Side-chain swaps in a minibinder for ribonuclease P protein

The binder covers a stretch of beta sheet and its flanking helices and loops on the ribonuclease P protein component from Betaproteobacteria. This surface mixes exposed hydrophobic side chains with many arginines and lysines.

Target sequence: MNFKFPSELRLLKTDDFSSVFNFRKRISGATLVINYRNNPLQYARLGLVVSKKVAKLSVDRNYMRRVLKELFRRNKANFSHLDLVIRPQKPFSHKNFNEIVQEFDMLIGKLKNK

Starting binder, 63 residues: PLTVEQIEDLYLKYGNDPEFLNAYIVVMAAVGEPDVDLDFSNPTEEQVKKAEKILAKYILENQ

Predicted complex (target, then binder):
């Protein structure tokens, strides 16, 4: 029963994404950009944008979404006051999974200081 | 008329511009492309028309 994580932890409407983008806060590493904003909730929420210009094939985009959802799920306690939109700017695959985990951990560390 | 390919080409230049991103996600939601992880409530026709006007501005600036 490993479906999606609960819908309350996701940004589901275009207005939710807009509220994050309009806050004008972002942080980035070599591969990932994270737009973020404070929320009044006691839990973090996740939105994803994976452009076709980053990865042409839907199977590759779906892999990247699955990895980012899992990394968010593992770490959501560390940013429970934030809405996040995570956007890869370069493709990644299983071959560089460890590099993505390291980048995500670094970015999470920076978000804790916010 | 705007195509998905034109809109995705603009993403490379304007992907950090909030006005672009706002219009981008509305149009992508409306065409059903899975570039965002949404379980949609679909945007209204009015929202889509407004977003398309915004994207057209970016296209003209890049002709």
């Amino acid at each position: 029963m490993n479906f999606k994580f609960p819908s309350e932890l996701r940004l589901l409407k275009t207005d939710d994404f807009s509220s994050v983008f309009n806050f004008r806060k972002r942080i980035s590493g070599a591969t990932l950009v994270i737009n973020y904003r404070n929320n009044p909730l006691q839990y973090a929420r996740l939105g994803l944008v994976v452009s076709k210009k980053v990865a042409k094939l839907s199977v590759d985009r779906n892999y990247m979404r699955r990895v980012l959802k899992e990394l968010f799920r593992r770490n959501k306690a560390n940013f429970s006051h934030l809405d996040l939109v995570i956007r890869p700017q370069k493709p990644f695959s299983h071959k560089n999974f460890n590099e993505i985990v390291q980048e995500f951990d670094m970015l999470i560390g920076k978000l804790k200081n916010k | 008329p705007l195509t998905v390919e034109q809109i995705e080409d603009l993403y490379l230049k304007y992907g950090n511009d909030p006005e672009f991103l706002n219009a981008y996600i509305v149009v992508m939601a409306a065409v059903g492309e899975p570039d965002v992880d949404l379980d949609f409530s679909n945007p209204t026709e009015e929202q889509v028309k407004k977003a398309e006007k915004i994207l057209a501005k970016y296209i003209l600036e890049n002709q």

Every structure and change in binding here is computed, with no measurement to confirm it. Each design is compared with the baseline, the best so far. Swapped residues belong to the binder, and the residues they touch belong to the target.

1. Which way does binding move with tyrosine in place of Leu21 and phenylalanine in place of Asn22? Leu21 rests on target Phe21 and Arg87, while Asn22 hydrogen-bonds to target Ser18 and Asn22. The prediction is downward. No reliable pose emerges, so crowding by the rings is only a guess.

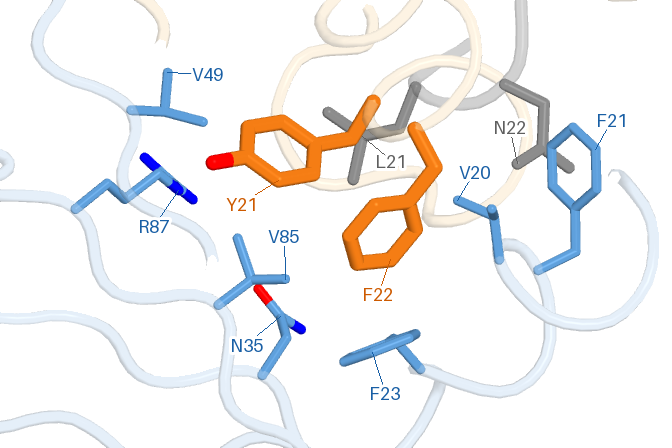
Leu21 to tyrosine and Asn22 to phenylalanine, old side chains gray and new orange, with target residues including Phe21 and Arg87 in blue. Each close-up shows one of several predicted models, with close polar atoms joined by dashes; the text goes by what most predictions agree on, which may be fewer bonds.

2. With glutamate in place of Pro34 and aspartate in place of Lys57, would binding suffer? Pro34's backbone hydrogen-bonds to target Arg65, and Lys57 has no lasting contact. Predicted binding holds steady, and the baseline stays. Glu34 keeps that bond and adds polar links to Ser58 and Arg61, perhaps worth little against competing water.

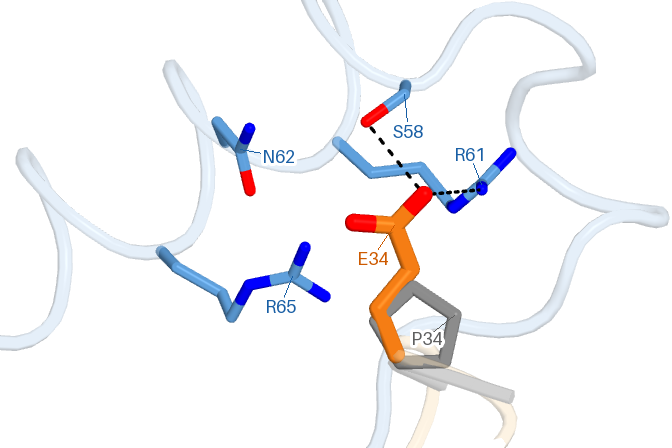
Pro34 to glutamate, with target Ser58, Arg61 and Arg65.

3. How should leucine in place of Asp35 and proline in place of Asp39 rank? The aspartates form salt bridges with target Arg61 and Arg10, respectively. The design is predicted to bind better and becomes the baseline. Leu35 keeps a backbone bond to Val50 and lies against Lys52 and Arg61, while Pro39 meets Leu46. Nonpolar packing may outweigh the lost bridges.

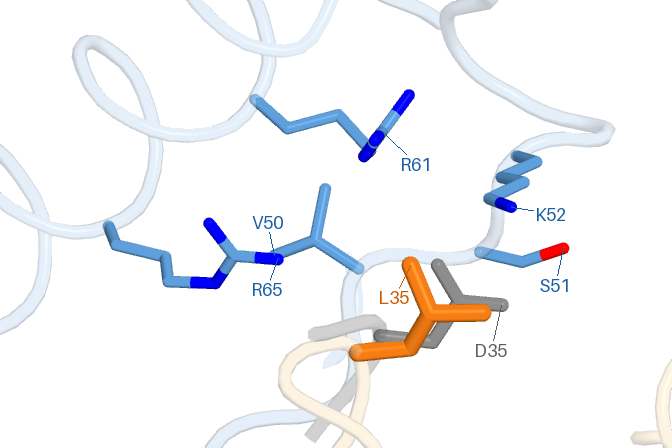
Asp35 to leucine, with target Val50, Lys52 and Arg61.

4. Is binding kept, gained or lost with glycine in place of Asn22 and phenylalanine in place of Leu35? Asn22 now touches target Phe21 and Phe23, and Leu35 touches Lys52 and Arg61. A large gain is expected, and both swaps carry forward. The binder shifts, Gly22 only grazes the target, and Phe35 nestles among Val50, Ser58, Arg61, Asn62 and Arg65. The ring probably fills this pocket better, though glycine may also make room.

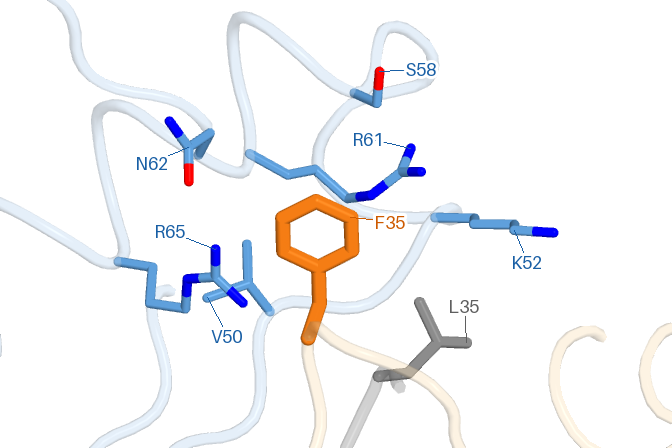
Leu35 to phenylalanine, with target Val50, Arg61 and Arg65.

5. Would skipping alanine in place of Glu8 and isoleucine in place of Glu19 mean missing a better binder? Glu8 hydrogen-bonds to target Ser51, and Glu19 brushes Phe21. No, predicted binding declines sharply. Ala8 loses contact and Ile19 scarcely reaches target Asn22, making the missing hydrogen bond a plausible cause.

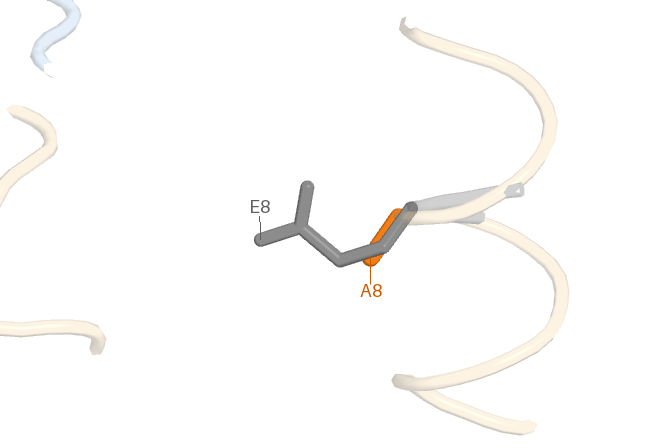
Glu8 to alanine, the old binder laid onto the new pose, with no target residue near enough to draw.

6. Is glutamate in place of Gly15, with tyrosine in place of Gly22, worthwhile? Gly15's backbone bonds to target Arg87, and Gly22 skims Val20 and Phe21. Probably not, as a steep fall is predicted. Glu15 adds a salt bridge to Arg87 and Tyr22 presses on Val20 and Phe21, but the binder moves and its Phe35 loses Ser58 and its packing against Val50. Added bulk may lever it out of position.

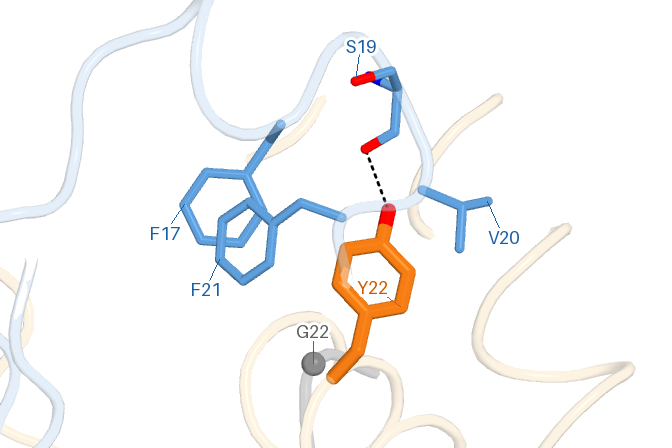
Gly22 to tyrosine, with target Val20 and Phe21.

7. Where does binding go with alanine in place of Leu21 and asparagine in place of Asp37? Leu21 now lies against target Asn35 and Arg87, and Asp37 pairs backbones with Leu48. The prediction is far downward. Asn37 preserves the pairing, but Ala21 loses contact and the pose changes. Lost packing, lost charge near a basic surface, or both could be responsible.

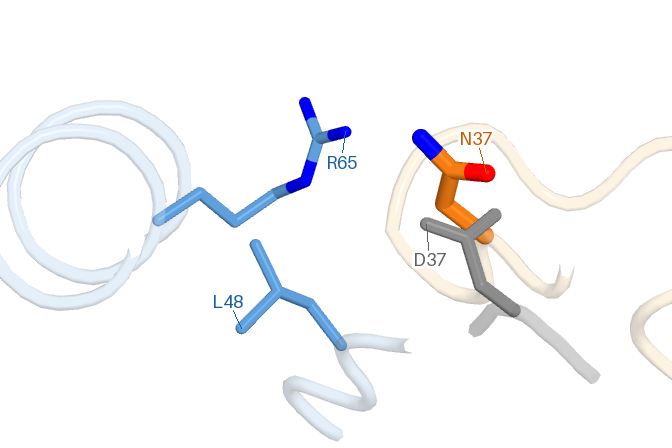
Asp37 to asparagine, the old binder laid onto the new pose, with target Leu48 and Arg65.

8. Would binding suffer with leucine in place of Phe35 and arginine in place of Lys50? Phe35 occupies its pocket, and Lys50 leans on target Phe17. Yes, it is predicted to weaken. Arg50 still meets Phe17, whereas Leu35 packs against only Lys52 and Arg61, which points toward the missing ring.

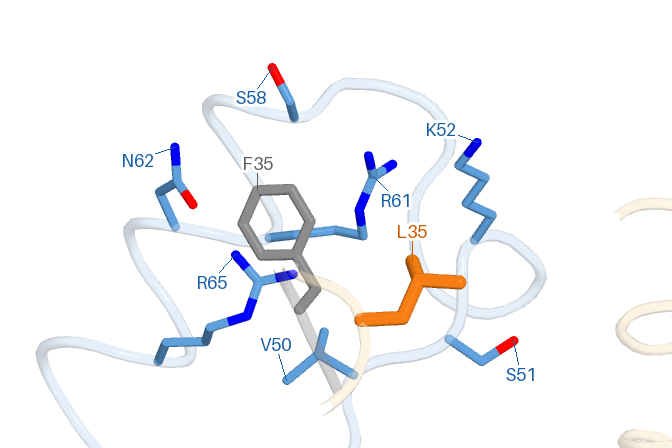
Phe35 to leucine, with target Val50, Lys52 and Arg61.

9. Where does leucine in place of Phe35 rank when joined by lysine in place of Phe40? Phe35 sits in the pocket, and Phe40 touches target Val20, Arg37 and Arg45. Predicted binding is far below the baseline. In a shifted pose, Leu35 loses the Val50 backbone bond and Lys40 finds no steady partner. The arginines may repel lysine, compounding the loss of both rings.

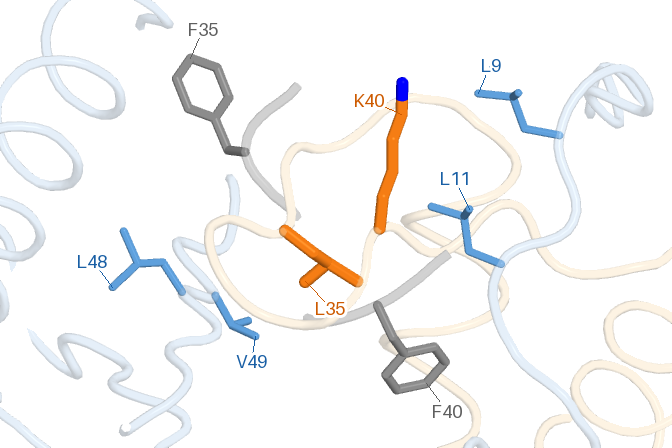
Phe35 to leucine and Phe40 to lysine, the old binder laid onto the new pose, with target Leu48 and Val49.

10. Should alanine in place of Leu21 and aspartate in place of Phe35 keep, gain or lose binding? Leu21 contacts target Asn35 and Arg87, and Phe35 fills the pocket. A heavy loss is expected. The complex cannot be modelled reliably, but removing two hydrophobic supports is a reasonable explanation.

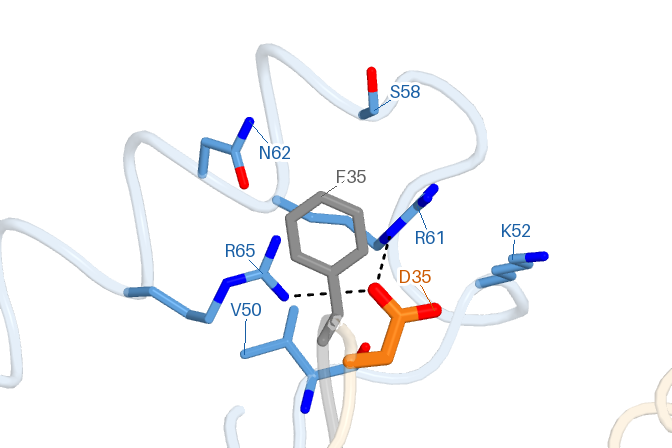
Phe35 to aspartate, with target Val50, Arg61 and Arg65.

11. Would dropping serine in place of Thr44 and asparagine in place of Gln47 overlook a better binder? Thr44 has no regular partner, and Gln47 rests on target Phe17. No, modelled binding declines. Ser44 stays free and Asn47 still touches Phe17, so the contacts do not explain the result.

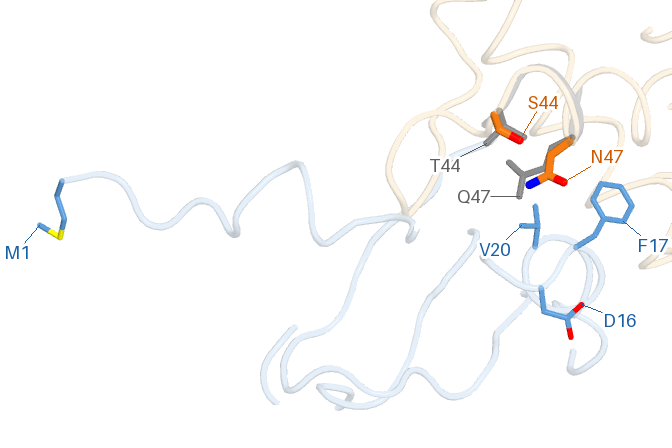
Thr44 to serine and Gln47 to asparagine, with target Asp16, Phe17 and Val20.

12. Is it worth putting asparagine in place of Asp9 and leucine in place of Pro34? Asp9 forms a salt bridge with target Lys53, and Pro34's backbone bonds to Arg65. Probably not, since binding is predicted to fall. Asn9 hydrogen-bonds to Lys53, Leu34 moves to Val49, and binder Phe35 loses its backbone bond to Val50. Either the displaced loop or the lost charge could matter.

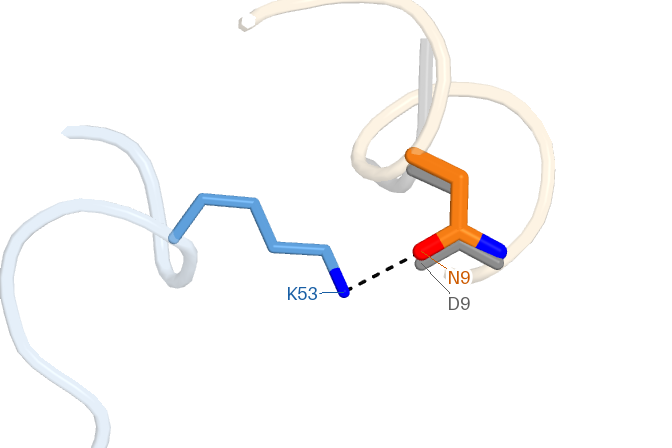
Asp9 to asparagine, with target Lys53.

13. Which direction does binding take with glutamate in place of Leu12 and aspartate in place of Phe35? Leu12 lies along target Lys53, and Phe35 holds the pocket. Steeply downward, by prediction. Glu12 hardly reaches Lys53, while Asp35 bridges to Arg61 but leaves most of the pocket untouched. Complementary charge seems a poor substitute for packing here.

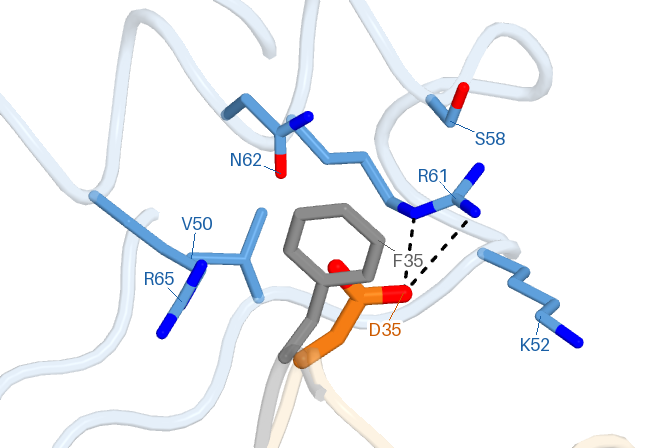
Phe35 to aspartate, with target Ser58, Arg61 and Asn62.

14. Would leucine in place of Phe40 and valine in place of Lys50 hurt binding? Phe40 meets target Val20, Arg37 and Arg45, and Lys50 meets Phe17. Yes, computed binding suffers. Leu40 trades Arg45 for Phe21 and Val50 retains Phe17, but binder Val26, Gln47 and Ile54 lose contacts. The smaller side chains may loosen the surrounding packing.

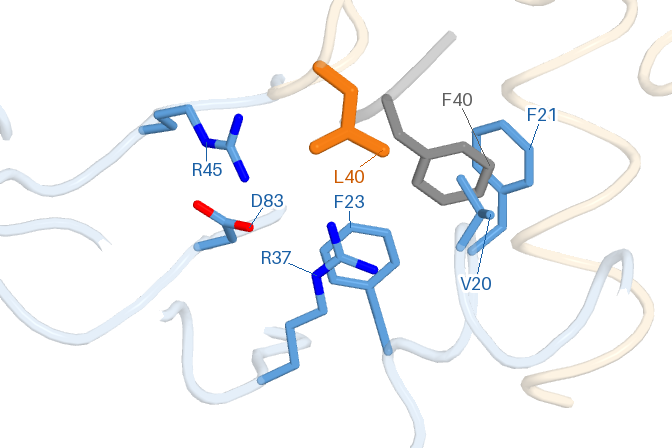
Phe40 to leucine, with target Val20, Phe21, Arg37 and Arg45.

15. How does methionine in place of Leu21, with tyrosine in place of Val36, rank? Leu21 touches target Asn35 and Arg87, and Val36 touches Val49. Its predicted binding is far below the baseline. Met21 moves to Phe21 and Tyr36 to Phe17, while binder Tyr24 and Ile25 leave target Val49. The new shapes probably pull their helix off the sheet.

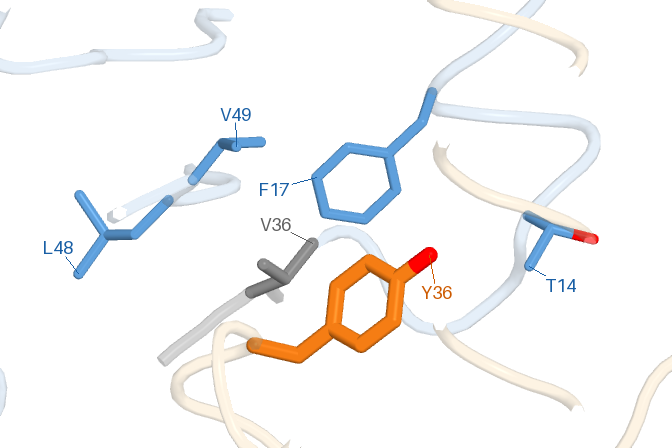
Val36 to tyrosine, with target Phe17 and Val49.

16. Is binding likely to hold, rise or fall with isoleucine in place of Gly15 and serine in place of Asp17? Gly15's backbone bonds to target Arg87, and Asp17 has no stable contact. It is predicted to rise, making this the baseline. Ile15 packs against Arg87, Ser17 remains free, and binder Asn16 gains a hydrogen bond to Arg26. Covering arginine's hydrocarbon stem may help, though neither swap is tested alone.

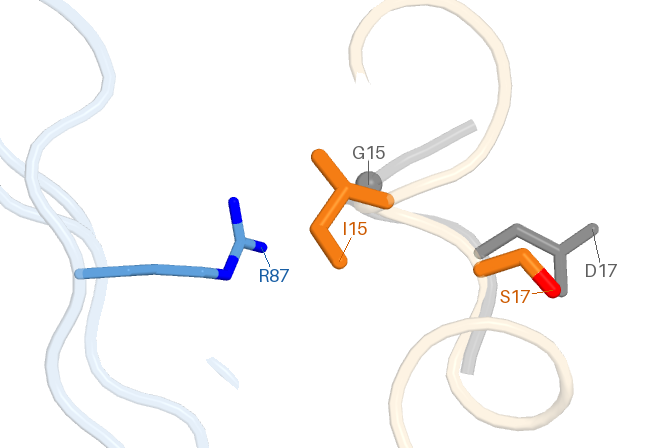
Gly15 to isoleucine and Asp17 to serine, with target Arg87.

17. Would passing over threonine in place of Val26 and tyrosine in place of Phe35 forfeit a better binder? Val26 now rests on target Phe21, and Phe35 remains in its pocket. No, expected binding declines. Thr26 moves to Val20, and Tyr35 keeps the backbone bond but turns toward Ser51 and Lys52. The pocket may not accommodate the added hydroxyl.

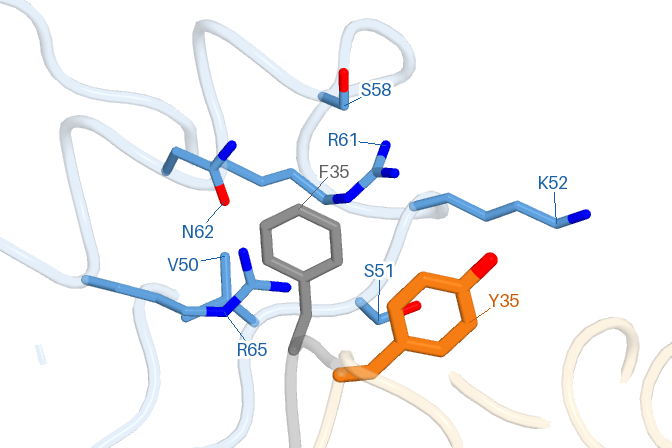
Phe35 to tyrosine, with target Val50, Ser51 and Lys52.

18. Is serine in place of Tyr24, with tryptophan in place of Pro34, worth making? Tyr24 covers target Val49, and Pro34's backbone bonds to Arg65. Probably not, given a large predicted fall. Without a trustworthy pose, lost packing and a crowded loop remain conjectures.

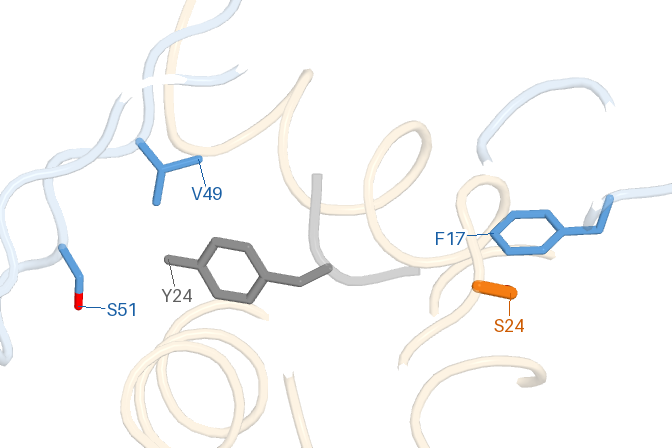
Tyr24 to serine, the variant laid onto the earlier pose, with target Phe17, Val49 and Ser51.

Design 16 is the best overall and is predicted to bind far better than the start. It carries Ile15, Ser17, Gly22, Phe35 and Pro39.

Final sequence: PLTVEQIEDLYLKYINSPEFLGAYIVVMAAVGEPFVDLPFSNPTEEQVKKAEKILAKYILENQ

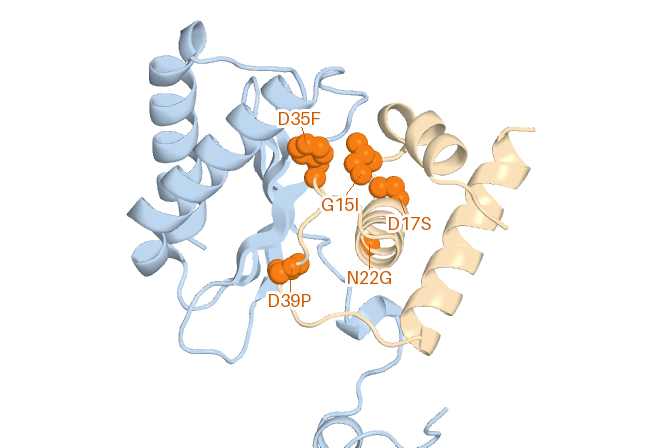
The final complex, target pale blue and binder pale orange, with side chains that differ from the start as orange spheres.

The predictions favor a binder loop that pairs its backbone with target Val50 and Leu48 through positions 35 and 37. Phenylalanine appears to suit position 35 best, and proline at 39 lies against target Phe23, Leu46 and Val85. Around this loop, the favored binder offers hydrophobic packing through Leu12, Ile15, Leu21, Tyr24 and Phe40, and stays small at 22. Its polar contacts include Glu8 with target Ser51, Asp9 with Lys53, and Asn16 with Arg26 and Arg87.

Because the swaps come in pairs, these individual preferences are inferences. The predictions argue against bulky rings at binder positions 22 and 36, large hydrophobic residues at 34, and trimming 21, 24 or 40. Basic as this target is, they also discourage giving up a close hydrophobic fit to gain a salt bridge.